Interviewer: The target is a DUF3145 family protein: MITYSPSEIGYCHGRLNIYSCPKALIKHLEAGLERELNERVKINWQSQVLKPGSYRGQMSYSSAIGSGAKIVNALKSWSYLIFELSEFNSSEGSIYFYTAELGLYRGSINSQGQIVVSEDMLKSAITQNLSQSDLTIALEKLMGRPWDDFLEPFRRVEIEAASSLADRLSV

The starting design is a 63-residue minibinder: RRRRRRRERRSWRDPDGRRHRAKLDDSGHLTAETLNELRRLVLSSSSRSVTLVYEPRRRRRRR

Predicted structure:
């Protein structure tokens, strides 16, 4: 095999972490991902300890620019999912958080994965929210903090599972 | 086990491009002083951009 898909030529690179998907929806979710990515999707599903009866999994992809938004649009119609997706092209990226409680968050990220709230967004928030408490709430929503805090326990499960597997292969 | 180390995950850049770490109050929100400084910089800056940078929480360290 001598052909490699170059990671930067007209494509974006993304990572999807699904923290909760009901068992009955796994096939539908995989079919939706295959449709949006136009390729086979291989997710190793594992039980989600934080939500009994649901499953977690993750995947990376390289696809056409705009694929992340299409994936998110397909997945957000299922209100019971919990997921996050980050996607980069050559110089900037997008991040998405979804929970049924909070809905969808979309933000811009720089090459280091940090969320950037533009000056235009800051101006809008400042002019529309004159009290300090309202401005604080608006800025935290623009930064995605409520979603980020919600997702942190799920991220810890992923880290702990990966560490245990790396230390010992016992499937 | 649950020892919360508050990492300043919010920062902003002034018109000169310098990064500033936001100070948080006891509830974990931006302080009034920081909010007022952001207002001042954003409303007065027309030729340079001011942005707010937030680093999402990192996955828990192993070990």
């Amino acid at each position: 095999m001598i052909t490699y898909s170059p990671s930067e030529i007209g494509y974006c690179h993304g990572r999807l972490n699904i923290y909760s998907c009901p068992k009955a929806l796994i096939k539908h979710l995989e079919a939706g991902l295959e449709r949006e990515l136009n390729e086979r999707v291989k997710i190793n599903w594992q039980s989600q300890v934080l939500k009994p009866g649901s499953y977690r999994g993750q995947m990376s992809y390289s696809s056409a620019i705009g694929s992340g938004a299409k994936i998110v649009n397909a997945l957000k119609s299922w209100s019971y999912l919990i997921f996050e997706l980050s996607e980069f092209n050559s110089s900037e990226g997008s991040i998405y958080f979804y929970t049924a409680e909070l809905g969808l968050y979309r933000g811009s990220i720089n090459s280091q994965g940090q969320i950037v709230v533009s000056e235009d967004m800051l101006k809008s928030a400042i002019t529309q929210n004159l009290s300090q408490s309202d401005l604080t709430i608006a800025l935290e929503k623009l930064m995605g903090r409520p979603w980020d805090d919600f997702l942190e326990p799920f991220r810890r499960v992923e880290i702990e599972a990966a560490s245990s597997l790396a230390d010992r292969l016992s499937v | 086990r649950r020892r919360r180390r508050r990492r300043e995950r919010r920062s902003w850049r002034d018109p000169d491009g310098r990064r500033h770490r936001a100070k948080l109050d006891d509830s974990g929100h931006l302080t009034a002083e920081t909010l007022n400084e952001l207002r001042r910089l954003v409303l007065s800056s027309s030729s340079r951009s001011v942005t707010l940078v937030y680093e999402p929480r990192r996955r828990r360290r192993r070990r």

Where do they meet?

Designer: The binder's third strand pairs with the target strand carrying I115 and V117. Its helix lies against target L122, I126 and L135, while binder R10 and R57 form salt bridges with target E140 and D149, respectively. All structures and binding effects here are inferred by computation, not observed.

Interviewer: Is binding preserved, improved or reduced following V to D at binder position 42?

Designer: Preserved, in the prediction. This helix valine rests against target L122, K123 and I126, whereas aspartate finds no lasting partner. Binder L43 shifts from target I126 to K123, which may compensate. The parent sequence, our best so far, keeps valine.

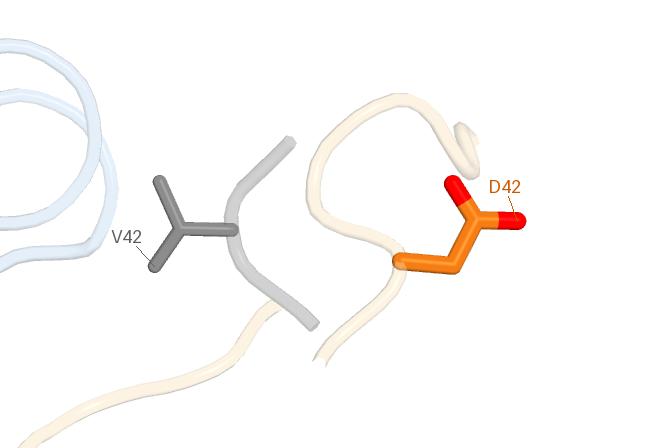
V to D at position 42, with the old side chain gray and the new orange; target residues, otherwise blue, are too distant to be drawn. Dashes in these pictures mark polar contacts in a single prediction; the text goes by what most predictions agree on, which may be fewer bonds.

Interviewer: How would you describe the impact of L to R at position 43?

Designer: Negligible, as modelled. Leucine touches target I126 from the helix, and arginine gives that up, so this contact seems dispensable. Leucine stays.

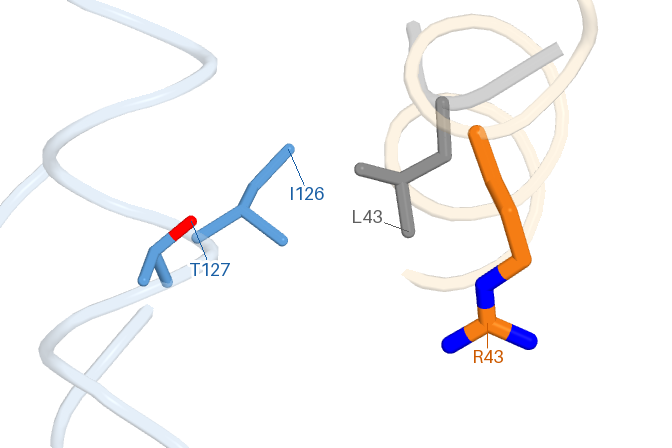
L to R at position 43, with target I126 and T127.

Interviewer: Does S to E at position 45 strengthen the binder's hold?

Designer: No, predicted binding stays roughly where it was. Neither residue engages the target steadily from this loop position, and serine remains.

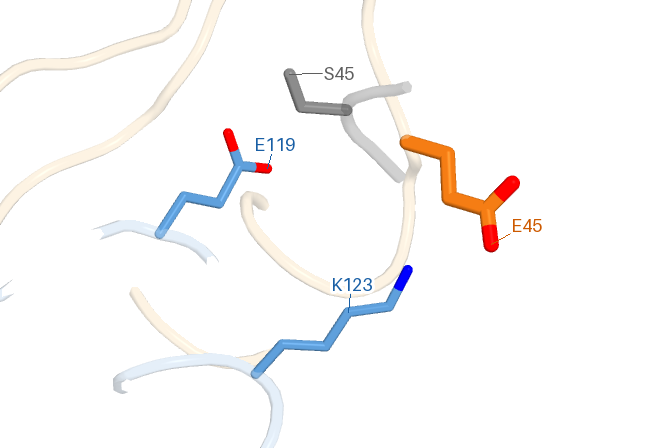
S to E at position 45, with target E119 and K123.

Interviewer: Can you tell me whether Y to V at position 54 improves or worsens binding?

Designer: Worsens it, by the prediction. Tyrosine pairs its strand backbone with target I115, lies against I115, M143 and D148, and hydrogen-bonds to D148. With valine, the binder cannot be placed reliably. A short side chain probably cannot span that patch, so tyrosine stays.

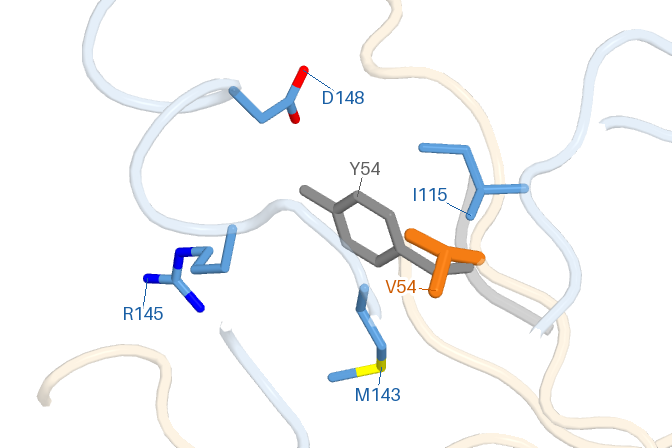
Y to V at position 54, with target I115, M143, R145 and D148.

Interviewer: How would S to K at position 49 change the interaction?

Designer: It is predicted to strengthen it. Both loop residues only graze target E119, so the contacts don't explain the gain, though a positive charge near that glutamate may help. K49 enters the parent sequence.

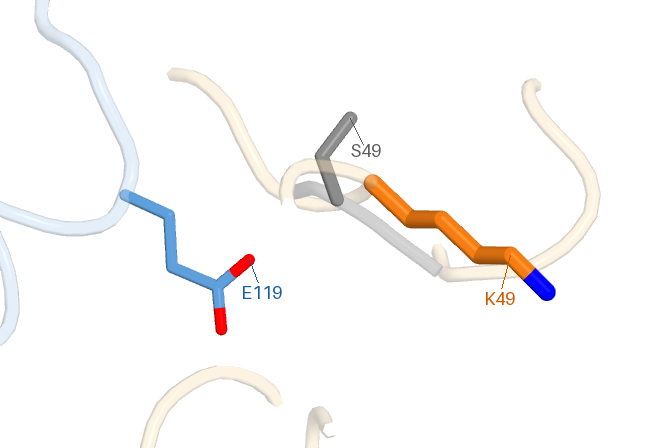
S to K at position 49, with target E119.

Interviewer: Is binding preserved, improved or reduced following V to R at position 42, T to L at 51 and R to K at 57?

Designer: Reduced, as computed. R42 keeps target I126 and hydrogen-bonds to T127, but loses L122 and K123. L51 meets target V116 as threonine did, and K57 retains the salt bridge to target D149. No single edit can be blamed, and none is kept.

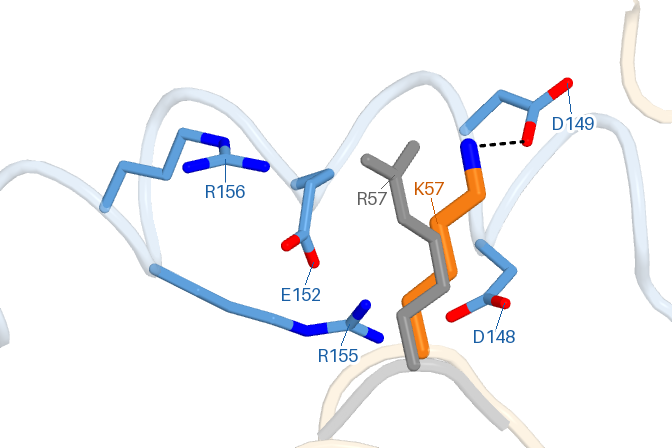
R to K at position 57, with target D148, D149, E152, R155 and R156.

Interviewer: What is the impact of P to R at position 56?

Designer: Strongly negative, the prediction says. Proline sits against target I115 just past the binder's strand, and the mutant has no dependable placement. Proline's compact, rigid ring may set the chain's path in a way flexible arginine cannot. Proline remains.

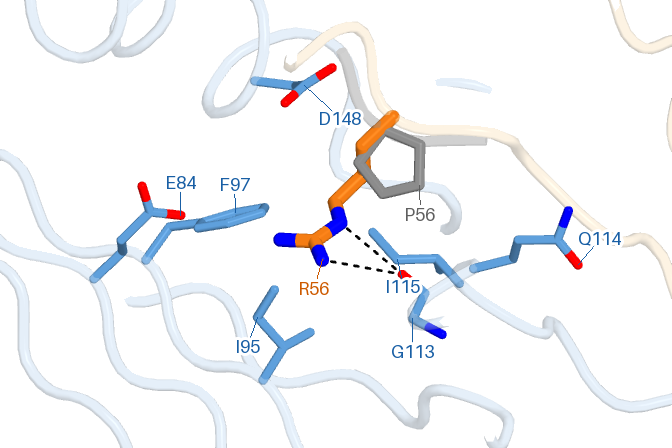
P to R at position 56, with target residues including I95, F97 and I115.

Interviewer: Does S to N at position 47 strengthen the hold?

Designer: No, modelled binding gets weaker. Neither loop residue has a stable target contact, so the interface offers no clear reason. The edit is dropped.

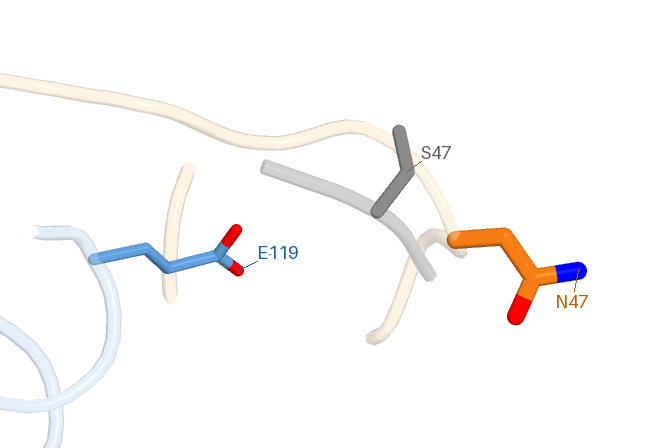
S to N at position 47, with target E119.

Interviewer: Does R to G at position 48 improve or worsen binding?

Designer: Improves it, by the prediction. Arginine only brushes target E119, while glycine hydrogen-bonds to it through the backbone. Binder S47 gains a hydrogen bond to that glutamate and V50 settles against it, although contacts with target R145 and L135 are lost elsewhere. Glycine's flexibility may let the loop wrap around E119. G48 is carried forward.

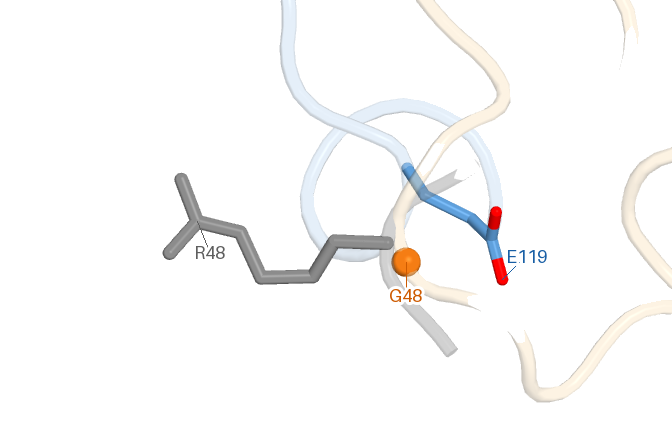
R to G at position 48, with target E119.

Interviewer: How would R to Y at position 10, L to M at 30 and E to N at 55 change the interaction?

Designer: They are expected to strengthen it. On the first strand, Y10 still contacts target M143 and replaces a like-charge encounter with target R145 by a hydrogen bond. In the loops, glancing contacts become firmer: M30 leans on target L139, and N55 hydrogen-bonds to target Q114. All three join the parent sequence, and the credit belongs to the set.

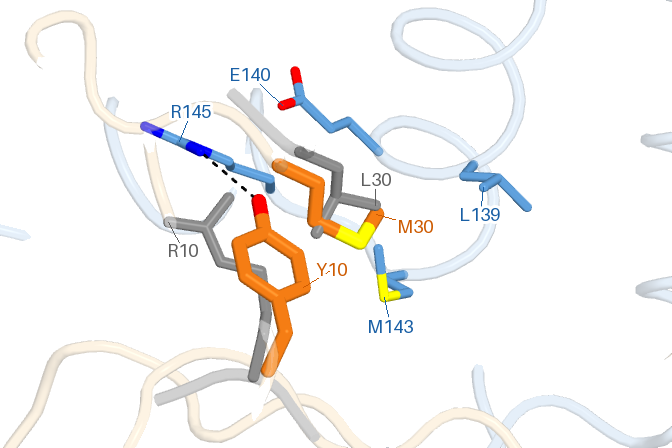
R to Y at position 10 and L to M at 30, with target L139, E140, M143 and R145.

Interviewer: Is binding preserved, improved or reduced following V to S at position 53?

Designer: Preserved, as modelled. Valine lies against target Q114, whereas serine only skims the area, suggesting that this strand side chain contributes little. Valine stays.

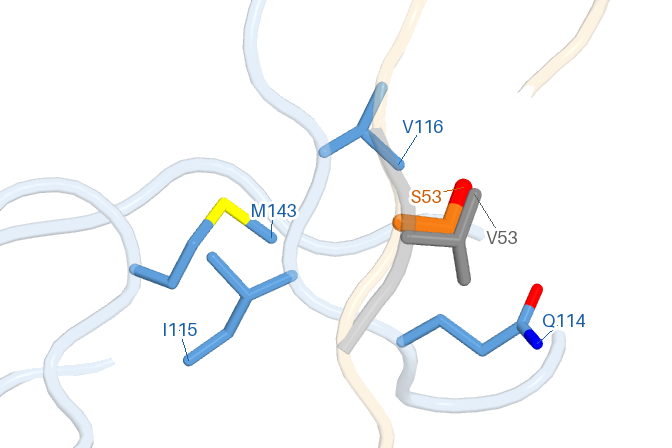
V to S at position 53, with target Q114, I115, V116 and M143.

Interviewer: How would you describe the impact of G to D at position 28, N to D at 36 and S to T at 47?

Designer: Negligible, in the prediction. D28 keeps the backbone hydrogen bond to target R145, and D36 adds a hydrogen bond from the helix to target Q132. T47, which has a hydroxyl like serine, still bonds to target E119. This mutant is set aside.

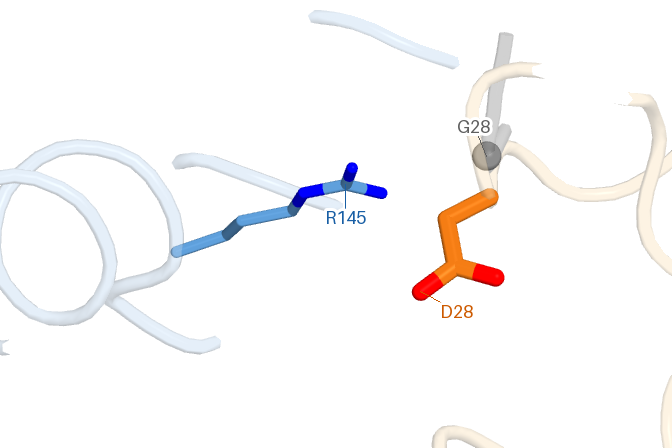
G to D at position 28, with target R145.

Interviewer: Do S to V at position 45, G to Q at 48 and R to F at 58 strengthen the hold?

Designer: No, computed binding gets far weaker. Binder positions 45, 47 and 48 lose their hydrogen bonds to target E119, and binder R9 loses its salt bridges to target D148 and D149. F58 does find target I95 and R155. Disruption of the loop is a plausible cause, but the edits can't be separated. None is retained.

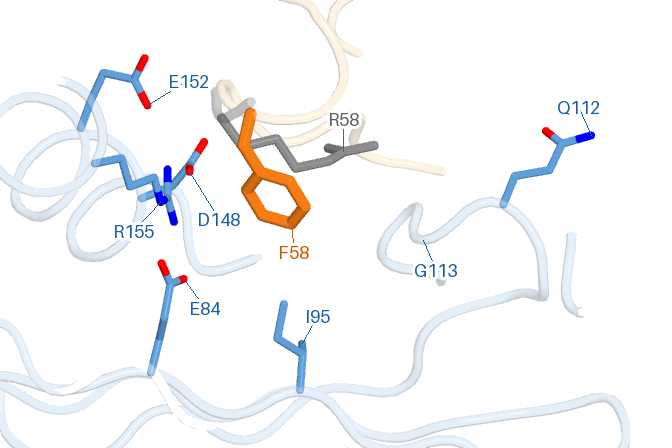
R to F at position 58, with target residues including I95, E152 and R155.

Interviewer: Can you tell me whether G to D at position 28 alone improves or worsens binding?

Designer: Neither; the prediction looks neutral. Aspartate keeps the loop's backbone bond to target R145 and adds a salt bridge to it. The cost of stripping water from those charges may cancel the benefit. Glycine remains.

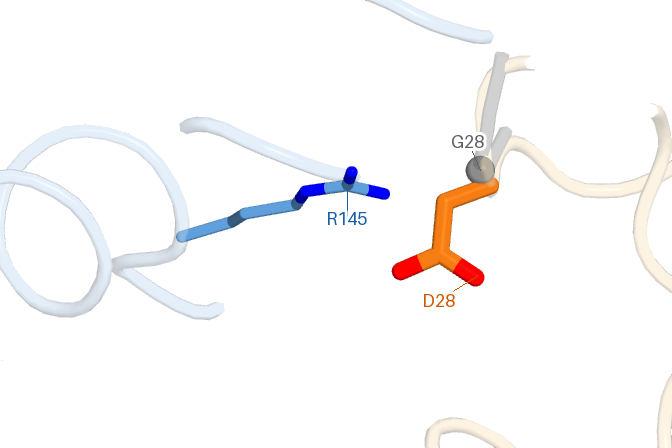
G to D at position 28, with target R145.

Interviewer: How would Y to N at position 10 change the interaction?

Designer: It is predicted to weaken it. Asparagine scarcely reaches target M143 and loses the hydrogen bond to R145. Polarity alone seems insufficient without the ring's reach and surface, so tyrosine stays.

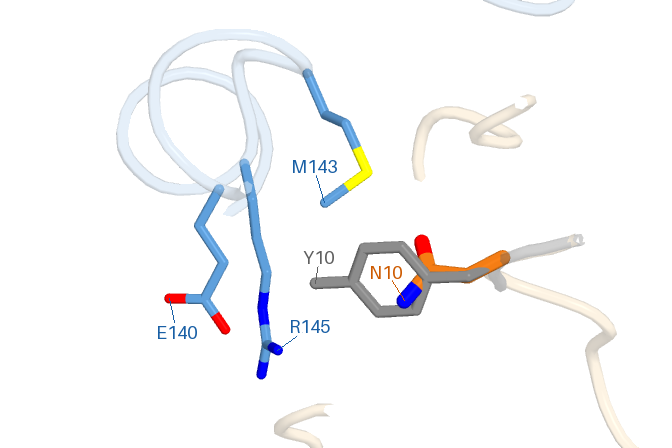
Y to N at position 10, with target E140, M143 and R145.

Interviewer: Is binding preserved, improved or reduced following N to G at position 36?

Designer: Preserved, as computed. Neither helix residue holds a target contact. Binder R39 gains a hydrogen bond to the backbone of target L130 without evident benefit, and the parent sequence is unchanged.

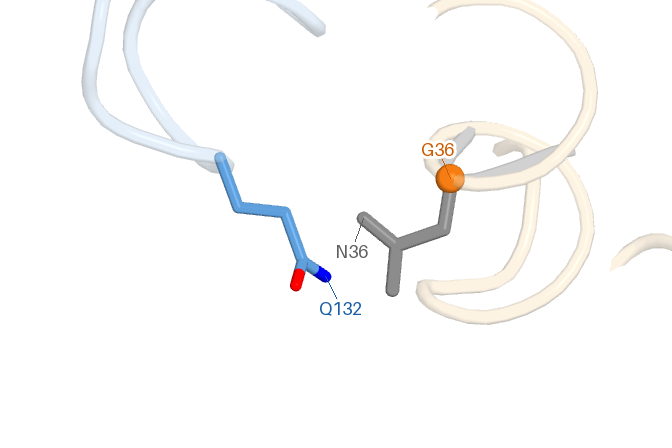
N to G at position 36, with target Q132.

Interviewer: Which design is best overall?

Designer: The one carrying Y10, M30, G48, K49 and N55: RRRRRRRERYSWRDPDGRRHRAKLDDSGHMTAETLNELRRLVLSSSSGKVTLVYNPRRRRRRR

It is predicted to bind far better than the start, with a confidently modelled interface.

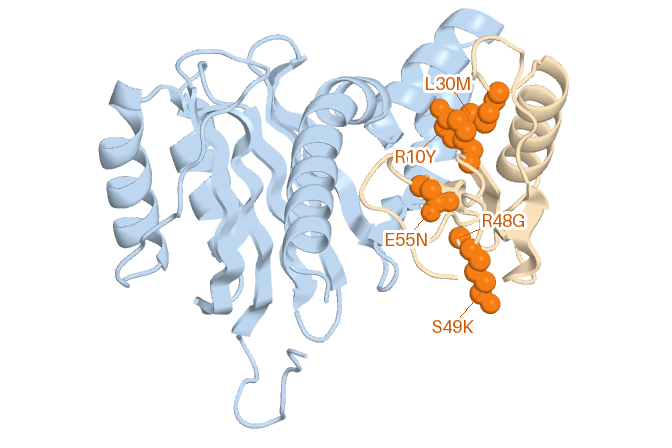
The whole final complex, with the target pale blue, the binder pale orange and side chains that differ from the start as orange spheres.

Interviewer: What does this target want from a binder?

Designer: The predictions favor a strand paired with target I115 and V117, with hydrophobic L52 against target L122 and M143, aromatic Y54 reaching target D148, and compact P56 just beyond. They also favor tyrosine at binder position 10, spanning target M143 and R145. Around target E119, they favor a loop offering hydroxyls and backbone hydrogen bonds, here binder S45, S47, G48, K49 and V50.

They disfavor shrinking Y54 to valine or Y10 to asparagine, putting arginine at 56 or asparagine at 47, and probably anything that loosens that loop. The helix covers target I126 but tolerates some single edits at 36, 42 and 43. Extra polar contacts from binder positions 28 and 36 bring no predicted gain.